# Antibody changes against an Lrp/AsnC ligand binding domain

The target is an Lrp/AsnC ligand binding domain-containing protein from Candidatus Naiadarchaeales.

Target sequence: MISAYVLGKVEPNQEKKVVTGLKSIKGIKKAEITFGQYDFVAEVEAKDEIELKSILVDKVRLVSGIAATMTLIANNGRSA

Starting Fv, numbered sequentially along each chain: VH: EVKLVESGGGLVQPGGSLKLSCATSGFTFSDYDMYWVRQNSEKRLEWVAFISYSGSRKFYADIVKGRFTISRDNAKNTLYLQMSRLKSEDTAMYYCTRDNFGLSLKVYVEGSLVDWGQGTLVTVSA VL: DIQMTQTTSSLSASLGDRVTISCRASQDISGFLNWYQQKPDGTVKLLIFYASILHSGVPSRFSGSGSGTDYSLTISNLEQEDIATYFCQQNFYLQSTFGGGTKLEIL

Predicted complex (target, then binder):
């Protein structure tokens, strides 16, 4: 399992629409509107890198109102 | 070593057609989004087309929409650009480029063109 | 459509100098900006992505900075191999655009 966090910018006044669209995607665990440098954050879980890329490229980027994203891939190492 | 080798350029008359190829090696081609970027004689770079890793998504610059078709053959590790109804403004060096994928510090930012081929020259002239 | 402007088309500098190349976007691109080096032989390499992140294998004398609409590439301790044309690119949208380039020459 791979976890990742998508930080994104949206077109003006599209924050709620984008977050609603993200929540409908299988593999998105959470999506929230944020204040500050980014407009939203979404938590993604995928079984492997191929599925992660499919979610990001084929689903997240299709959500109407998203401008740009940056994805931080969590280190899925052993817990302490 | 990542290699991207473009071919299929040449001299063509206005209204003509060409198909460009980009042979790839040194990476798992089917994992990567791919782009065509062109550079004109004034050295301006222009994004031309995008194709997702699976081929399911394609996008084109407005000035080539309806005339150019991007495609890929993941079994042959090859990217293509079919160009039709060519104009003098399409004269350029055409580069095949590979998207960047979180290579350091586990960060992924789409549309960063990490690897470029040497280019293939297309000249559209009467 | 986001226009990217590099107002300086050509720079001359001496070995060991520190040079700064500017790039301006026609709207806020929130750090979604990349820098490329094109050598005289036509070879293109990614230097910096997301305004300030150094691509793997790029010497630390290259650095990027900026936010909003204004960005810059800095080359410290200029070397002979740094003779090139430098391009900025916004990737705020999938339909990305490039600056016109800044040619760097060593005196």

All structures and binding effects here are computed predictions, not measurements.

## CDR-H3 and the light chain

The first mutant changes heavy Glu110 to Asn and light Phe32 to His. Glu110 forms a salt bridge with target Arg61, while Phe32 lies against target Tyr38, Ala68, Thr69 and Met70. Predicted affinity falls sharply. The complex cannot be modelled with confidence, so the lost charge, the more polar ring or both could be responsible.

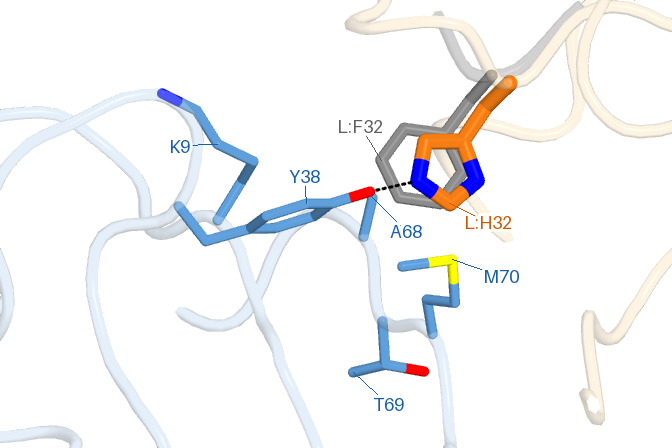
Light Phe32 to His near target Tyr38 and Met70, with the old side chain gray, the new one orange and target residues blue. These views use one predicted model apiece and draw its polar contacts as dashes; some don't hold up in repeat predictions, and the text doesn't count them.

Next come heavy Tyr108 to His, heavy Glu110 to Tyr and light Phe92 to Trp. The original residues contact target Leu56 and Thr71, Arg61, and Lys9 and Ala67, respectively. This mutant ranks far lower, again without a reliable binding pose. Both mutants so far remove Glu110, which suggests, without proving, that its charge matters.

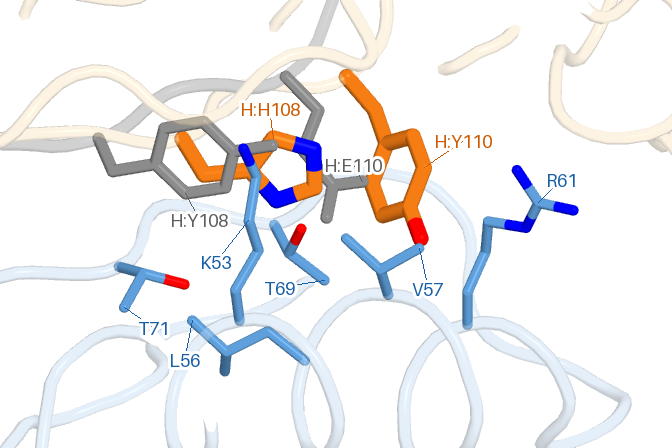
Heavy Tyr108 to His and Glu110 to Tyr near target Leu56, Arg61 and Thr71.

## CDR-H1 and CDR-L3

Heavy Asp31, which makes a backbone hydrogen bond to target Lys53, changes to Trp. This is predicted to strengthen binding, and the mutant becomes the parent sequence. Trp31 rests on target Ile50, and heavy Asp33 gains a salt bridge with Lys53. The indole probably covers a greasy helix surface that Asp cannot use.

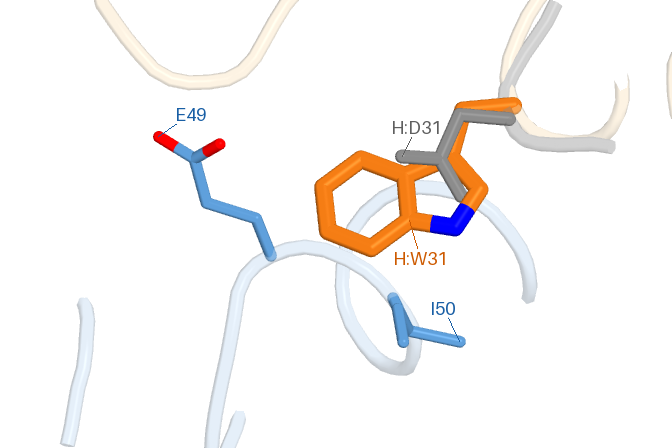
Heavy Asp31 to Trp beside target Glu49 and Ile50.

Light Phe92, lying against target Lys9 and Ala67, changes to Tyr. The result is a better predicted binder and is carried forward. Tyr92 keeps both contacts and adds target Ala68. A ring with a polar tip may suit this partly exposed strand surface, though no new hydrogen bond appears.

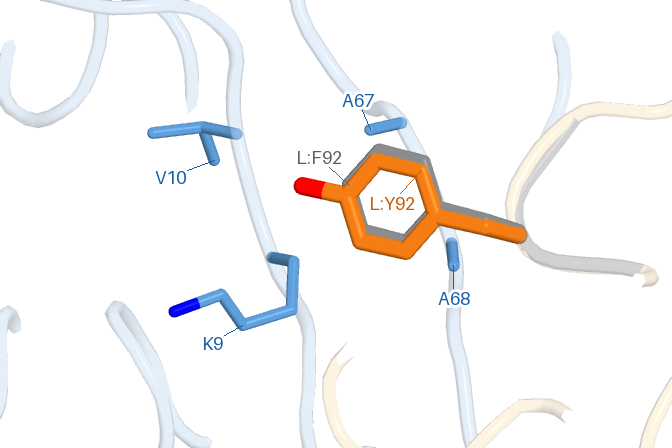
Light Phe92 to Tyr near target Lys9, Ala67 and Ala68.

## The heavy loops and the target helices

Heavy Ser52, which only grazes target Val57, changes to Thr. The ranking is essentially unchanged, so Ser stays. Thr52 fits more closely against Val57 and heavy Asp33 gains a salt bridge with target Arg61, but these extra contacts bring no evident benefit.

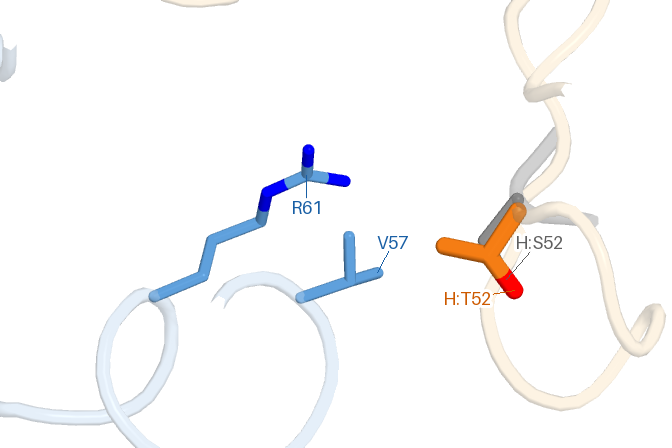
Heavy Ser52 to Thr near target Val57 and Arg61.

One mutant combines heavy Tyr32 to Ile, Arg57 to Gln and Leu105 to Met. Tyr32 brushes target Lys53, and Leu105 has no persistent contact. Arg57 hydrogen-bonds to the backbone of target Val57 and leans on that residue and Leu62. Predicted affinity rises, and all three changes enter the parent sequence.

Gln57 retains the hydrogen bond and the Leu62 contact, Ile32 has no lasting contact, and Met105 skims target Ile73. Elsewhere, heavy Asp33 and Phe50 engage target Arg61, and heavy Asp99 pairs with Lys53. Removing a positive charge near Arg61 may help, but no change is tested alone.

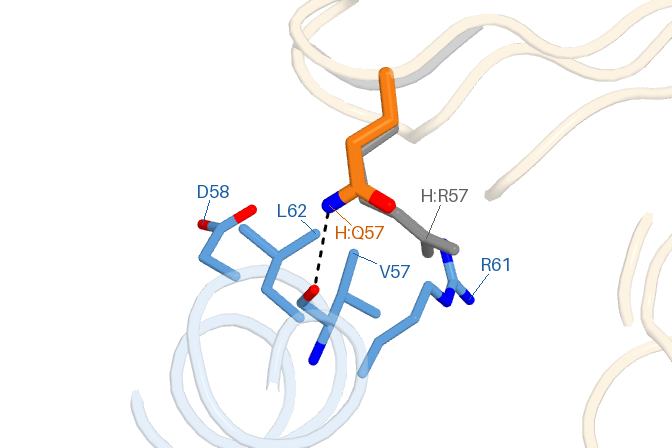
Heavy Arg57 to Gln near target Val57, Arg61 and Leu62.

Heavy Ser52, now brushing target Val57 and Arg61, changes to Ala. The ranking holds level and the parent sequence stands. Ala52 makes the same light contacts, so this position seems indifferent among the small residues tried.

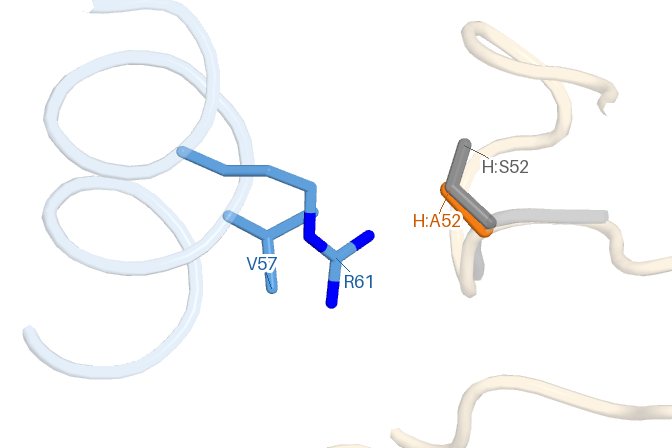
Heavy Ser52 to Ala near target Val57 and Arg61.

Heavy Phe101, which rests on target Lys53, changes to His. The change is expected to reduce affinity and is dropped. His101 only skims target Glu49 and Lys53, and heavy Asp99 loses its salt bridge. The larger, nonpolar ring probably covers the lysine's carbon chain better and may hold it in place for pairing.

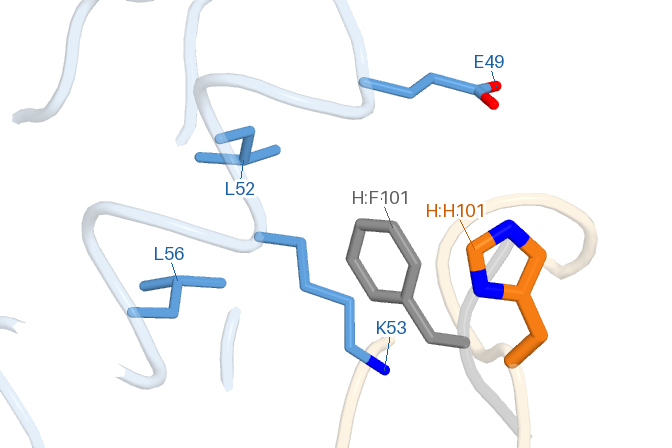
Heavy Phe101 to His near target Glu49, Leu52 and Lys53.

The next changes are heavy Phe101 to Tyr, Tyr108 to Lys and Val109 to Ala. Phe101 covers target Lys53 and Val109 touches target Met70, while Tyr108 contacts target Leu56 and pairs backbone to backbone with Thr71. This is a much poorer predicted binder.

Tyr101 reaches additional helix residues, but the Asp99 salt bridge disappears. Lys108 keeps the backbone pairing while trading Leu56 for target Ile73, and Ala109 leaves Met70. Lost hydrophobic packing is a plausible cause, suggesting that backbone pairing alone is insufficient.

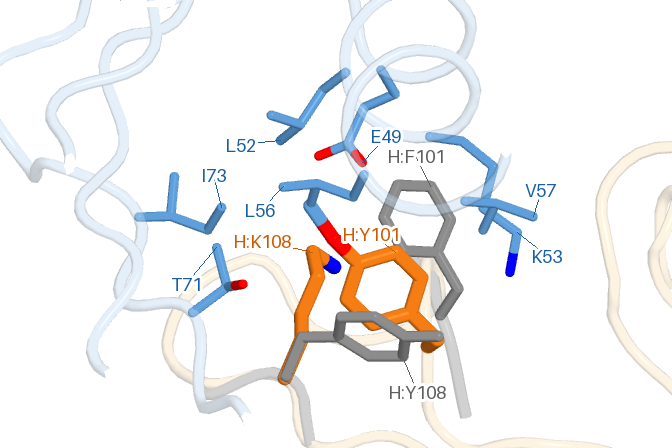
Heavy Tyr108 to Lys and Phe101 to Tyr near target Lys53, Leu56, Thr71 and Ile73.

Heavy Asp33 to Phe is then paired with heavy Phe101 to Asp. Asp33 bridges target Lys53 and Arg61, and Phe101 lies along Lys53. The mutant ranks far lower. Phe33 meets target Val57 and Asp101 pairs with Lys53, but the salt bridges from Asp33 and heavy Asp99 are gone. The acid and the ring apparently cannot trade places.

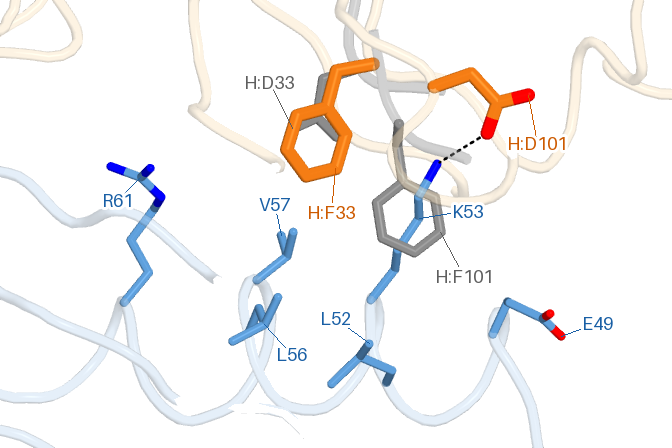
Heavy Phe101 to Asp and Asp33 to Phe near target Lys53, Val57 and Arg61.

## The target strands and neighbouring helix contacts

Heavy Leu103, touching target Glu49, changes to Arg, while light Phe32, over target Ala68, Thr69 and Met70, changes to Tyr. Together they are predicted to weaken binding, and neither is kept. Arg103 finds no stable partner despite the nearby acid, and Tyr32 loses Met70. Either loss of packing could contribute.

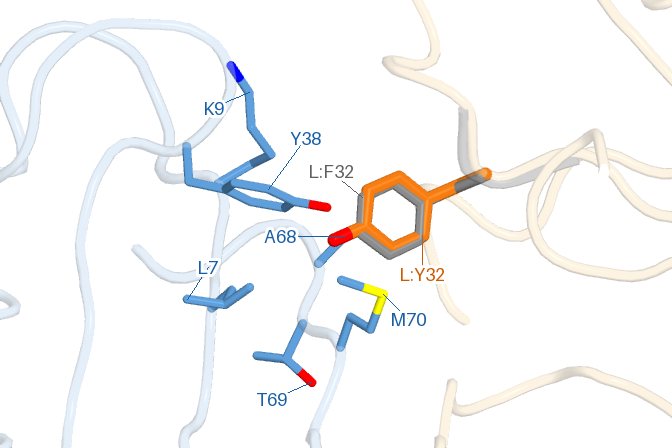
Light Phe32 to Tyr near target Ala68, Thr69 and Met70.

Light Tyr92, spanning target Lys9, Ala67 and Ala68, changes to Leu. Predicted affinity falls, so Tyr remains. Leu92 reaches only Lys9, and light Phe32 loses target Met70. A branched side chain probably cannot cover the two alanines as the flat ring does.

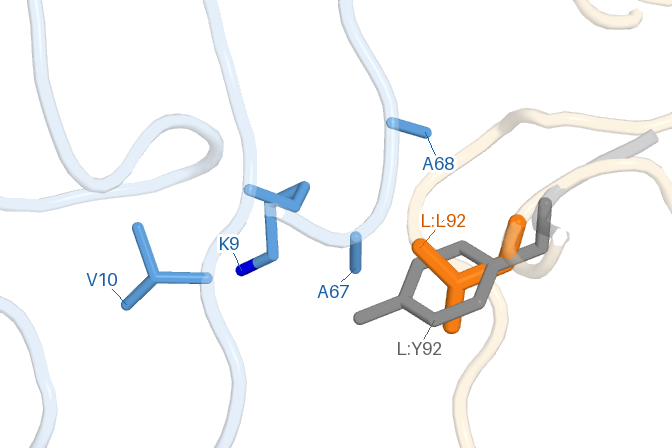
Light Tyr92 to Leu near target Lys9, Ala67 and Ala68.

Heavy Phe50 to Ile comes with light Tyr50 to Met. Phe50 leans on target Arg61, while Tyr50 hydrogen-bonds to target Gln37 and Tyr38 and touches Met70. The pair is expected to enhance affinity and joins the parent sequence.

Ile50 has no persistent target contact, and Met50 keeps only Met70, so the changed residues' own contacts do not explain the gain. The interface may settle better overall: heavy Trp31 and Tyr108 gain hydrogen bonds to target Lys53, and heavy Tyr53 reaches target Ser54.

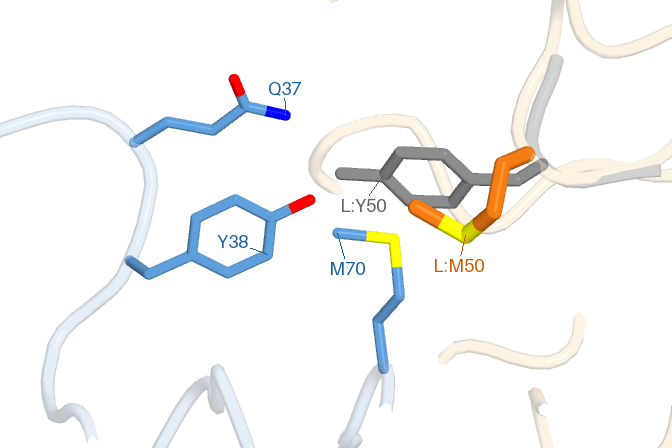
Light Tyr50 to Met near target Gln37, Tyr38 and Met70.

Another mutant carries heavy Asp33 to Gly, heavy Phe101 to Ser and light Tyr92 to Arg. Asp33 bridges target Lys53 and Arg61, Phe101 covers target Glu49, Leu52 and Lys53, and Tyr92 contacts target Lys9 and Ala67. Predicted affinity falls steeply.

Gly33 loses contact, Ser101 offers just a backbone hydrogen bond to Lys53, and Arg92 only skims the strands, beside the like-charged Lys9. Heavy Tyr53 also loses much of its helix packing. The damage is probably shared.

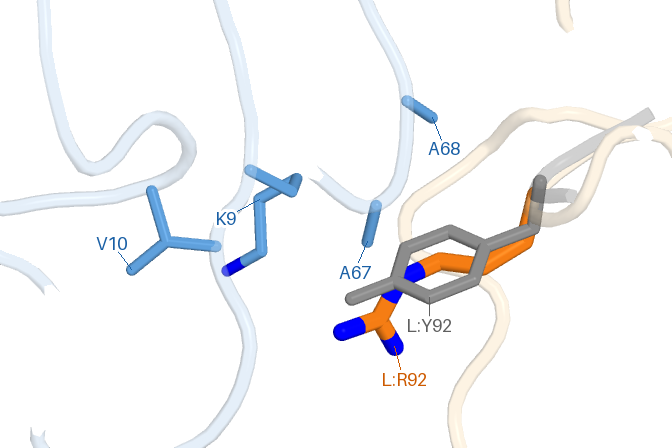
Light Tyr92 to Arg near target Lys9, Val10, Ala67 and Ala68.

Heavy Leu103 to Arg is now combined with heavy Val109 to Thr and light Ser30 to Asp. The original residues touch target Ile2 and Glu49, Met70, and Lys9, respectively. The mutant ranks about level and is not adopted.

Asp30 gains a salt bridge with Lys9 and a backbone hydrogen bond to target Gln37, and Thr109 keeps Met70. However, Arg103 again lacks a partner, and heavy Tyr108 loses its bond to target Lys53. Gains and losses may cancel.

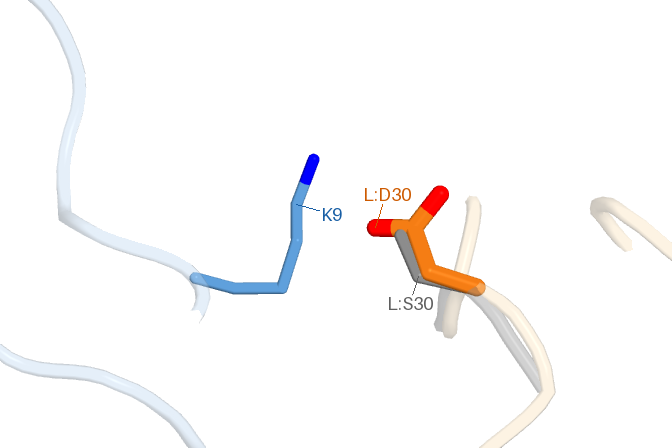
Light Ser30 to Asp beside target Lys9.

Heavy Trp31 changes to Glu and heavy Gln57 to Tyr. Trp31 covers target Glu49 and Ile50 and makes a backbone hydrogen bond to Lys53, while Gln57 bonds to the backbone of target Val57. The mutant ranks lower and is set aside.

Glu31 still touches Ile50 but sits close to the like-charged Glu49. Tyr57 exchanges the hydrogen bond for packing on target Asp58 and Leu62, and the heavy Asp99 salt bridge is lost. Charge repulsion and the missing bonds are plausible causes.

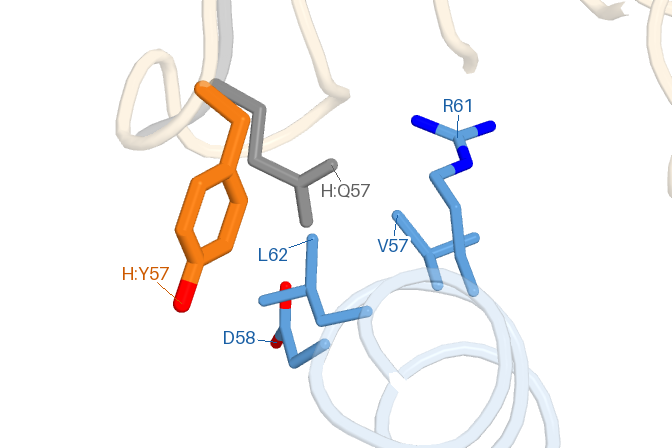
Heavy Gln57 to Tyr near target Val57, Asp58 and Leu62.

## The whole interface

The best design carries heavy Trp31, Ile32, Ile50, Gln57 and Met105, with light Met50 and Tyr92. It ranks far higher than the starting Fv, and its interface is modelled with confidence.

Final sequence: VH: EVKLVESGGGLVQPGGSLKLSCATSGFTFSWIDMYWVRQNSEKRLEWVAIISYSGSQKFYADIVKGRFTISRDNAKNTLYLQMSRLKSEDTAMYYCTRDNFGLSMKVYVEGSLVDWGQGTLVTVSA VL: DIQMTQTTSSLSASLGDRVTISCRASQDISGFLNWYQQKPDGTVKLLIFMASILHSGVPSRFSGSGSGTDYSLTISNLEQEDIATYFCQQNYYLQSTFGGGTKLEIL

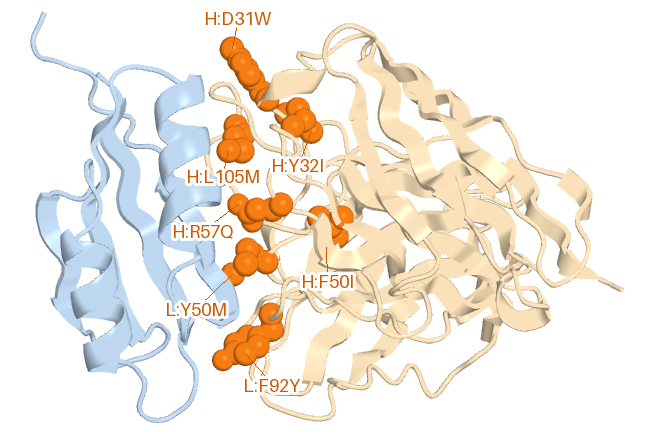
The final complex, with the target pale blue, the binder pale orange and side chains that differ from the start shown as orange spheres.

On the target's helices, the predictions favor acids facing Lys53 and Arg61, supplied by heavy Asp33, Asp99 and Glu110. They also favor aromatic cover: heavy Trp31 on target Ile50, Phe101 along Lys53, and Tyr108 on Leu56. Heavy Tyr53 spans the helix without having been varied, and neutral Gln57 suffices to bond to the backbone of target Val57.

On the target's strands, the favored design pairs the backbone of heavy Lys106 and Tyr108 with Ile73 and Thr71. It surrounds target Met70 with heavy Val107 and Val109 and light Phe32 and Met50, and lays light Tyr92 over target Lys9 and Ala67.

The clearest changes to avoid, each tested alone, are His at heavy 101 and Leu at light 92. Combined changes also argue against removing heavy Asp33, Glu110 or Tyr108, or putting an acid at heavy 31 beside target Glu49. An added contact or salt bridge does not by itself ensure higher predicted affinity.